Side-chain recognition between a minibinder and a bacterial helicase

The starting design was a 78-residue minibinder, two helices joined by a loop, that lay across strands and helices of a bacterial helicase. Structures and binding changes alike came from computational prediction, not from laboratory measurement.

Target sequence, possibly a single domain: MKNIVYFDLETQKSAEDVGGWDKISRMQMSVGVTYSTARRDYLIYSEKKVNDLITELLRADLVVGFNNLRFDYEVLHGYTTLDLRQIPTLDMLAELQKRLEHRLSLDVIAAATLGLEKTSEGMQAIQWFKEGKLLEIAEYCCYDVKITRLVYEYGATHKQLFYKNRFGNKLSVPVSW

Starting binder sequence: MKKSEELKEFHKKMKKRLIEQKKEELEQFKENLKSLDGYTESDKERLQQLVKDMWDEEIEFFNDVMDDLIAKEEKKEQ

Modelled complex:
Amino acid sequence: MKNIVYFDLETQKSAEDVGGWDKISRMQMSVGVTYSTARRDYLIYSEKKVNDLITELLRADLVVGFNNLRFDYEVLHGYTTLDLRQIPTLDMLAELQKRLEHRLSLDVIAAATLGLEKTSEGMQAIQWFKEGKLLEIAEYCCYDVKITRLVYEYGATHKQLFYKNRFGNKLSVPVSW
Amino acid sequence: MKKSEELKEFHKKMKKRLIEQKKEELEQFKENLKSLDGYTESDKERLQQLVKDMWDEEIEFFNDVMDDLIAKEEKKEQ
Repeated sequence: MKNIVYFDLETQKSAEDVGGWDKISRMQMSVGVTYSTARRDYLIYSEKKVNDLITELLRADLVVGFNNLRFDYEVLHGYTTLDLRQIPTLDMLAELQKRLEHRLSLDVIAAATLGLEKTSEGMQAIQWFKEGKLLEIAEYCCYDVKITRLVYEYGATHKQLFYKNRFGNKLSVPVSW
Repeated sequence: MKKSEELKEFHKKMKKRLIEQKKEELEQFKENLKSLDGYTESDKERLQQLVKDMWDEEIEFFNDVMDDLIAKEEKKEQ
């Protein structure tokens, strides 16, 4: 059985806080969450447990996420010298960007494909961290991991995903995973 | 056997399996939370409830999809 690990993290700091998008490794993780098909379970990681998170990613047959190659792995690069981009990875944003030549958010895809709405945005998680609201961050991140898994599974089964353009029209994009 | 009856049997079997998986995942998640630092016991109870709710949403979605498929096959069989 192939072990797929769905992964997302939230940061303590924004790009503005660290001085730009070329300094992602300085943002620091607030919460990381995985769902492993081999474990059939969620794991929540504090910053103190970031090395356990990295170990879980290294053991995966495939890591699935949204913008991991350019964002999440770069955040983790602040904690390790390992090149996490060597992990077999399906970055759904990267795959969709190749096909559409523009970016889509996971929220837009999940709403159009699954009818699922996220209740918060990533900038809210940074504000929660500043307020000491770790529970809210963990809840948000767990739900993002669920959404990531459901979007991946839909695309794997149906070979397409949906999104709505600014006029409200539902469009499809083929996927090959 | 009619295709709608095959779908009903599949639905019953998979529903039982999903309920068993839910119980196993929730118990494992509760165990995993024991080592989570920086969270109160009340926080961990809310996280357990979240994971339970996420499972309940998935099971409800599966039931809705199966109900629709069965209804469509029953119309074809009339």

The binder's first helix ran along the target's strands, with Phe29 against target Tyr42 and Ile44. Its loop placed Tyr39 on target Leu134, Leu135 and Ala138. Its second helix followed the target from Leu135 to Arg149, presenting Leu47, Leu50 and Met54 and then a pair of glutamates. Each candidate was made from the best design at that point, called the parent sequence, and compared with it. All edits were in the binder.

1. Leu36 to Phe was combined with Leu47 to Asn. Leu36, in the loop, had rested on target Ile44, and Leu47, in the second helix, on target Ile44, Leu135, Ala138 and Glu139. The candidate was far inferior by the score. It could not be placed reliably on the target, plausibly because a polar amide suited this largely nonpolar patch poorly, although the bulkier loop residue may have contributed.

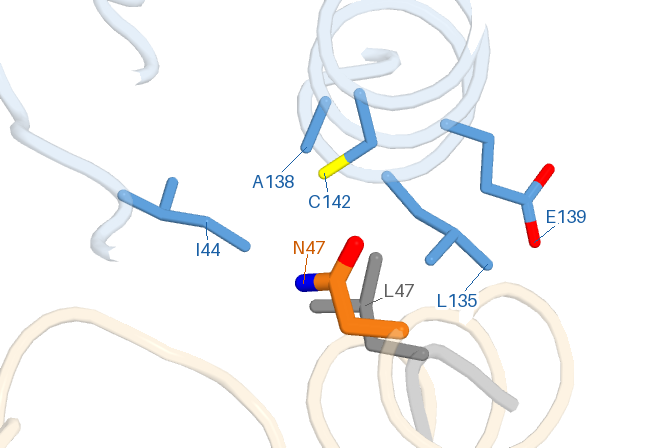
Leu47 to Asn, overlaid on the parent's pose, with the old side chain gray, the new one orange, and target Ile44, Leu135, Ala138 and Glu139 blue. Throughout, dashed lines are the polar contacts of just the one model drawn; only those that persist from model to model count as bonds in the text.

2. Asn32 to Ser shortened a first-helix residue that had hydrogen-bonded to target Asp41 and the Tyr42 backbone and touched target Leu43. The modelled interface improved, and this became the parent sequence. Ser32 kept only the bond to Asp41. Elsewhere, binder Glu57 gained a hydrogen bond to target Tyr143, while binder Phe29, Asp37 and Leu47 lost some contact. The smaller residue may have let the helices settle differently, but the contacts alone did not explain the gain.

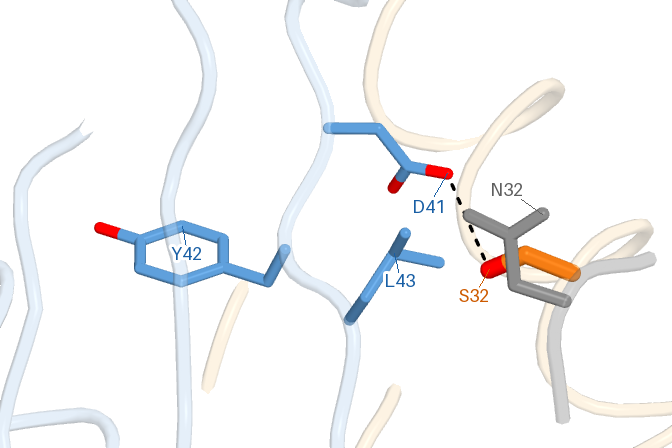
Asn32 to Ser beside target Asp41, Tyr42 and Leu43.

3. Leu50 to Arg and Glu57 to Gly both fell in the second helix. Leu50 had leaned on target Glu139, while Glu57 had touched target Leu116, hydrogen-bonded to Tyr143 and formed a salt bridge with Lys146. Predicted affinity decreased sharply, and no dependable binding arrangement emerged. Glycine could have loosened the helix, or arginine could have fitted badly despite the nearby negative charge.

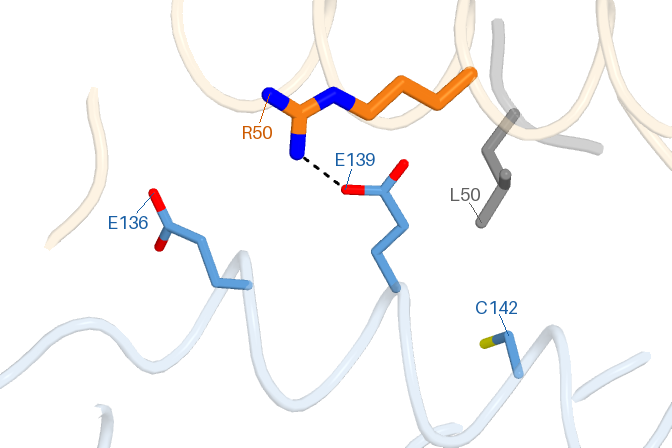
Leu50 to Arg with target Glu136, Glu139 and Cys142.

4. This candidate carried Glu25 to Trp, Gln28 to Tyr and Leu50 to Asn. In the first helix, Glu25 had hydrogen-bonded to target Tyr35 and lain against Arg40, and Gln28 had touched target Asp41. Leu50 had met target Glu139. A much weaker binder was expected, and its position was uncertain. Crowding by the new rings, a lost hydrogen bond and lost leucine packing were all possible causes.

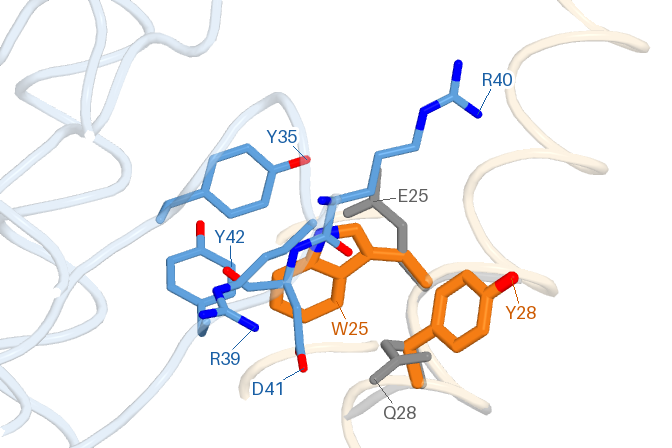
Glu25 to Trp and Gln28 to Tyr, overlaid on the parent's pose, near target Tyr35, Arg40 and Asp41.

5. Leu33 to Phe, in the first helix, accompanied Asp43 to Gln, in the second. Leu33 had only grazed target Ile44, and Asp43 had rested on target Leu135. The pair was predicted to destabilize the complex greatly, leaving no trustworthy placement. Such modest original contacts did not account for so large an effect.

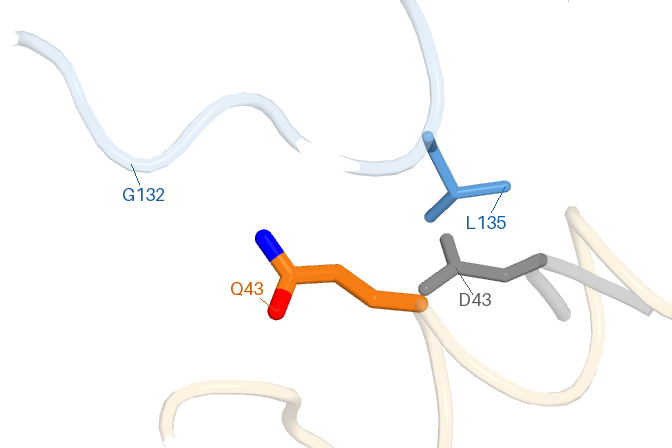
Asp43 to Gln near target Gly132 and Leu135.

6. Phe29 to Leu and Glu58 to Val altered both helices. Phe29 had covered target Tyr42 and Ile44, while Glu58 had paired with target Arg149 and touched Leu150. The modelled interface deteriorated severely, and new contacts could not be assigned with confidence. Losing the broad aromatic surface, the salt bridge or both probably mattered.

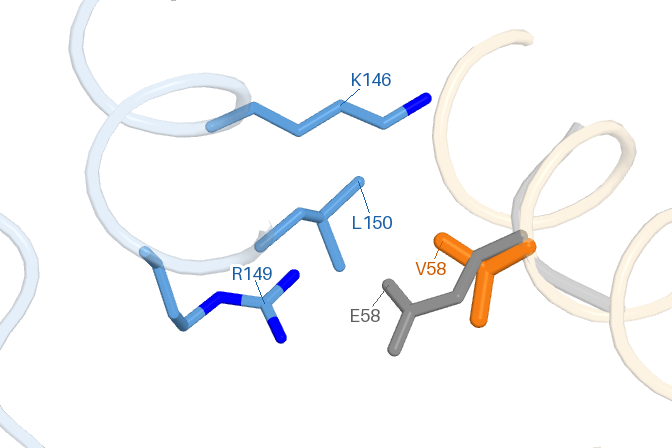
Glu58 to Val, overlaid on the parent's pose, with target Lys146, Arg149 and Leu150.

7. Gln28 to Asn came with Leu69 to Asp. Gln28 had lain against target Asp41, whereas Leu69, late in the second helix, had no persistent partner. Superior by the score, the candidate became the parent sequence. Asn28 still touched Asp41 and added hydrogen bonds to the backbone of target Arg39 and Arg40, and binder Phe29 recovered a backbone hydrogen bond with target Asp41. Asp69 made no lasting contact. The shorter amide seemed the likelier cause, though it was not tested alone.

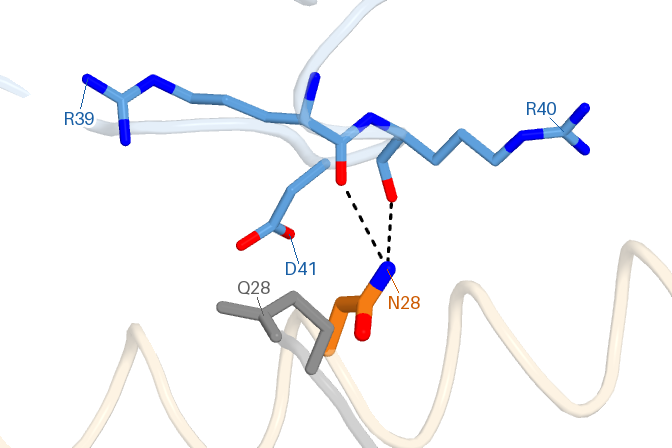
Gln28 to Asn alongside target Arg39, Arg40 and Asp41.

8. Glu24 to Asp was paired with Leu47 to Ile. Glu24, in the first helix, had brushed target Arg40, and Leu47 had sat among target Ile44, Leu135, Ala138 and Glu139. A large decrease in predicted affinity followed. Asp24 had no stable contact, and Ile47 reached only Ile44 and Leu135. Isoleucine branches closer to the backbone than leucine and may have filled the site less well, although the edit at 24 could have shared the blame.

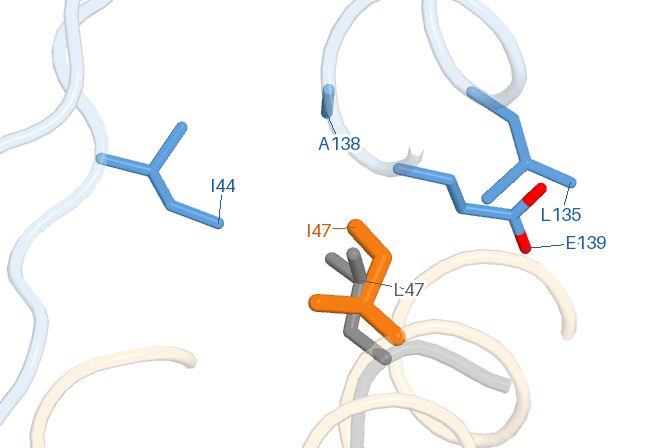
Leu47 to Ile among target Ile44, Leu135, Ala138 and Glu139.

9. The second helix received Arg46 to Lys, Glu57 to Val and Phe61 to Val. Arg46 had touched target Leu135 and formed a salt bridge with Glu139, Glu57 had engaged target Leu116, Tyr143 and Lys146, and Phe61 had rested on target Leu114. Predicted affinity increased, and all three edits were carried forward. Lys46 kept only the Leu135 contact and Val57 merely skimmed Leu116, but Val61 met both Leu114 and Leu116. Binder Glu58 took over the salt bridge to target Lys146, and binder Val65 reached target Tyr154. Wider nonpolar packing may have outweighed the polar contacts given up.

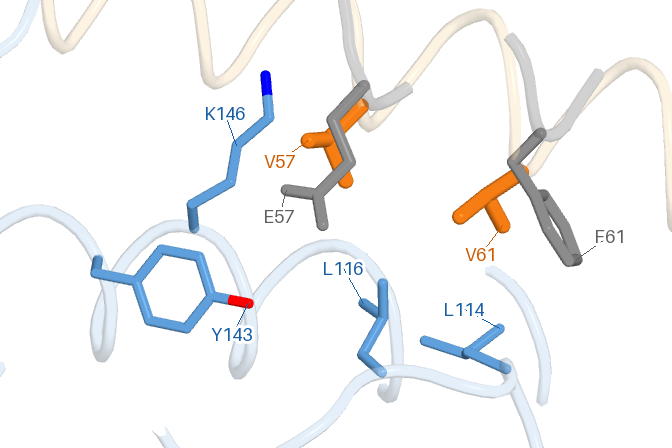
Glu57 to Val and Phe61 to Val facing target Leu114, Leu116, Tyr143 and Lys146.

10. Asp37 to Glu lengthened a loop residue that had no regular target contact in the parent sequence. Predicted affinity was essentially unchanged, and the edit was not kept. Glu37 came just within reach of target Lys49, presumably too marginal an encounter to matter.

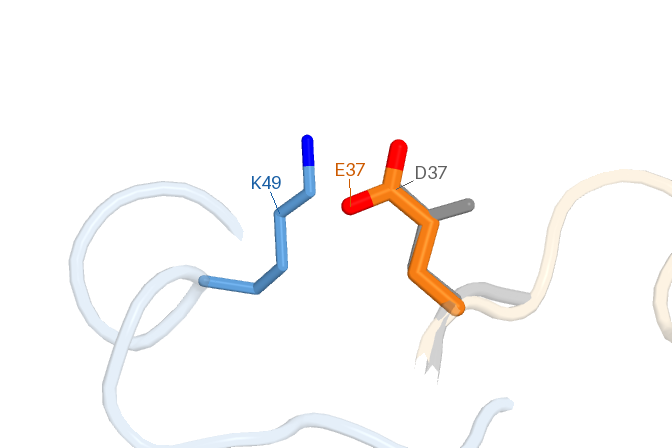
Asp37 to Glu near target Lys49.

11. Val57 to Glu was joined by Glu58 to Asp. Val57 had scarcely met target Leu116, while Glu58 had formed salt bridges with target Lys146 and Arg149 and lain on Leu150. The candidate was expected to be a weaker binder. Both new acids paired with Lys146 and neither with Arg149, and binder Val61 and Val65 lost their packing on the target. This suggested that extra charge pairing at Lys146 could not replace the contacts farther along the helix.

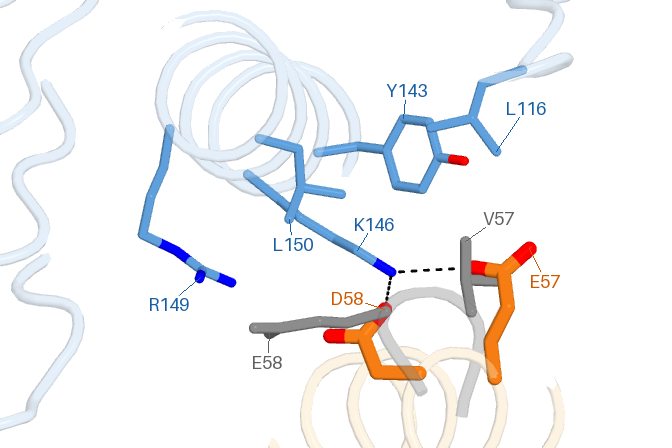
Val57 to Glu and Glu58 to Asp with target Leu116, Lys146, Arg149 and Leu150.

12. Tyr39 to Ile replaced the loop ring that had spanned target Leu134, Leu135 and Ala138. The modelled interface deteriorated. Ile39 made no sustained contact, so this lone edit implied that nonpolar character was insufficient without the reach of a larger side chain.

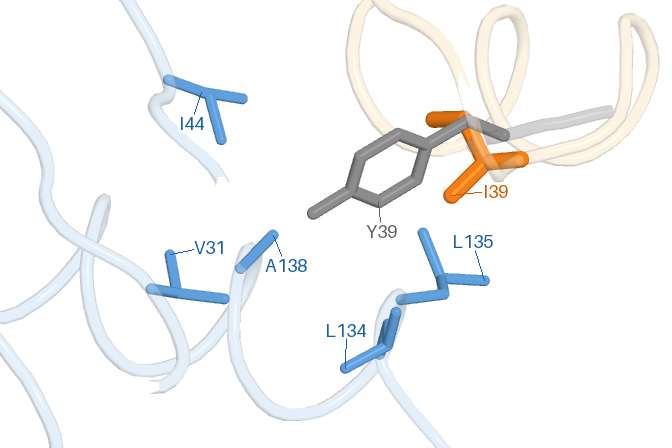
Tyr39 to Ile near target Leu134, Leu135 and Ala138.

13. Lys15 to Arg, Asp43 to Glu and Glu58 to Asp were made together. Lys15, in the first helix, had no steady partner, Asp43 had touched target Leu135, and Glu58 had engaged target Lys146, Arg149 and Leu150. The result was inferior by the score. Contacts at 15 and 43 were as before, but Asp58 lost Arg149 while keeping the others. As in candidate 11, aspartate appeared too short to serve both positive charges, though it was never the sole edit.

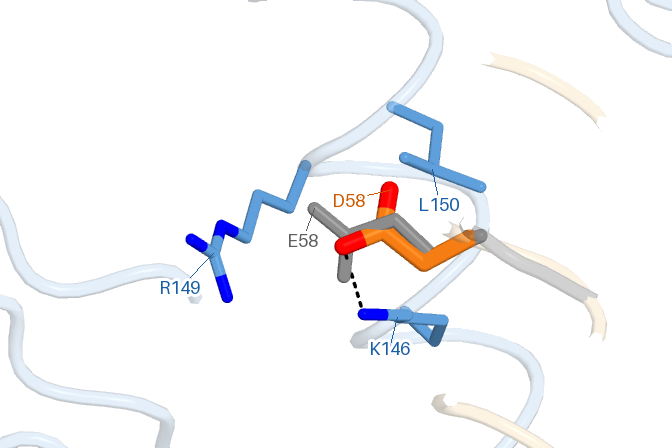
Glu58 to Asp beside target Lys146, Arg149 and Leu150.

14. Asn28 to Thr was coupled with Met54 to Asn. Asn28 had bonded to the backbone of target Arg39 and Arg40, and Met54, midway along the second helix, had nestled among target Tyr42, Cys142, Tyr143 and Lys146. Strong destabilization of the complex was predicted, with no reliable docking geometry. Asparagine probably could not replace methionine's long nonpolar chain, and threonine may have fallen short of the target backbone.

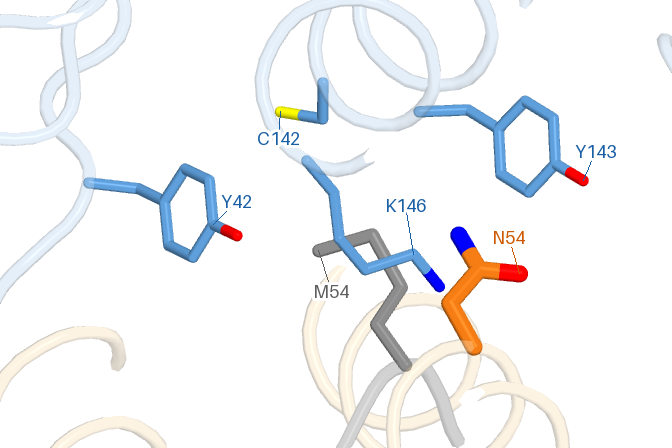
Met54 to Asn among target Tyr42, Cys142, Tyr143 and Lys146.

15. Glu25 to Leu and Phe29 to Asp changed the first helix where Glu25 had met target Tyr35 and Arg40, and Phe29 target Tyr42, Ile44 and Asp41. Predicted affinity decreased steeply, and the binder's placement became doubtful. Leucine's side chain could not hydrogen-bond to Tyr35, and aspartate would have traded an aromatic ring for a negative charge near Asp41. Either might have been responsible.

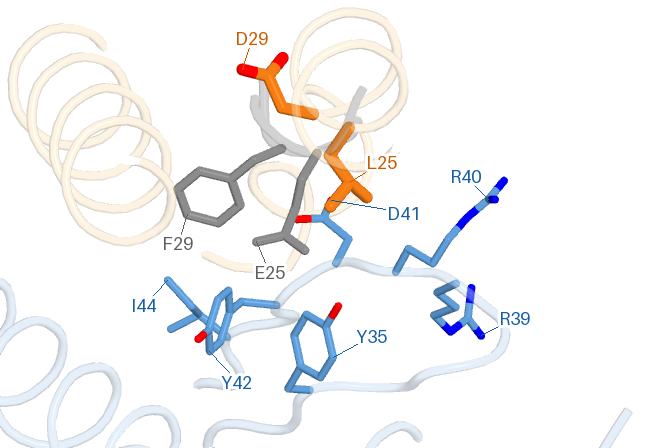
Glu25 to Leu and Phe29 to Asp with target Tyr35, Arg40, Asp41, Tyr42 and Ile44.

16. This candidate combined Ser32 to Ile, Tyr39 to Trp and Leu50 to Met. Ser32 had hydrogen-bonded to target Asp41, Tyr39 had covered target Leu134, Leu135 and Ala138, and Leu50 had touched target Glu139. By the score it was greatly inferior. Trp39 kept the same partners and Met50 added target Cys142. Ile32 pressed on target Asp41 and Leu43 without the hydrogen bond, and binder Asn28 lost its contacts. Bulk at 32 may have displaced the first helix, although the edits were not separated.

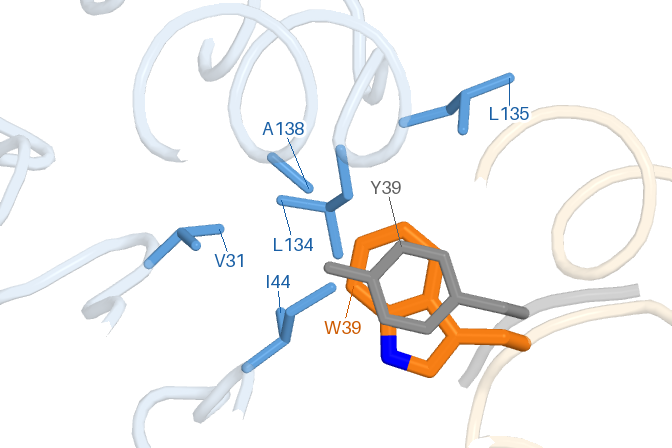
Tyr39 to Trp near target Leu134, Leu135 and Ala138.

17. Trp55 to Phe reduced a second-helix ring that had made only glancing contact with target Lys146. The modelled interface was about as good as before, and the parent sequence was retained. Phe55 touched Lys146 just as lightly, consistent with a peripheral position that accepted either ring.

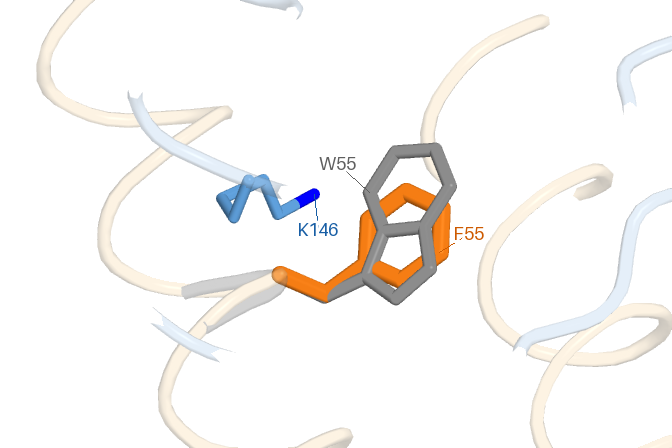
Trp55 to Phe near target Lys146.

The best design overall was candidate 9, which carried Gln28 to Asn, Asn32 to Ser, Arg46 to Lys, Glu57 to Val, Phe61 to Val and Leu69 to Asp. It was far superior to the start by the score. Its confidently predicted interface also included a salt bridge from binder Glu24 to target Arg40 and a hydrogen bond from binder Asp69 to target His158.

Final binder sequence: MKKSEELKEFHKKMKKRLIEQKKEELENFKESLKSLDGYTESDKEKLQQLVKDMWDVEIEVFNDVMDDDIAKEEKKEQ

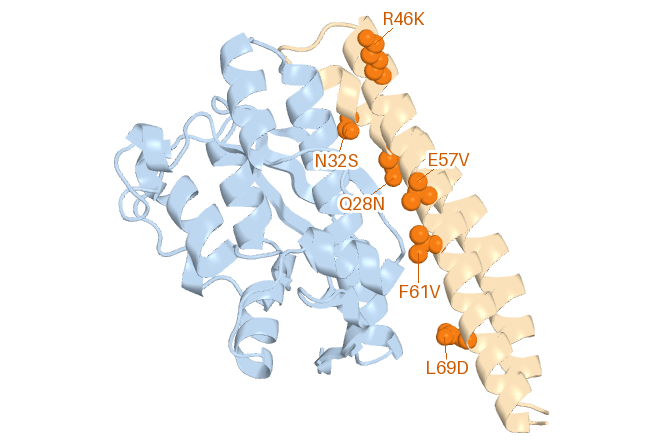
The final complex, with the target pale blue, the binder pale orange and the side chains that differ from the start as orange spheres.

Along the target's strands, the predictions favored compact hydrogen-bonding residues at binder positions 28 and 32, with Asn reaching the target backbone and Ser meeting target Asp41. These were flanked by binder Glu25 against target Tyr35 and an aromatic Phe29 over target Tyr42 and Ile44. In the centre they favored a far-reaching ring at binder position 39, leucines at 47 and 50, and a long nonpolar Met54. Farther along, they favored a glutamate at 58, long enough to join target Lys146 and Arg149, followed by valines at 61 and 65 against target Leu114, Leu116 and Tyr154. Binder positions 37 and 55 tolerated conservative edits.

The predictions disfavored polar replacements at binder positions 29, 47, 50 and 54, isoleucine at 32, 39 or 47, and a shorter side chain at 58. Most of these preferences were inferred from combined edits, so the firmest were those tested alone: Ser over Asn at 32, and Tyr over Ile at 39.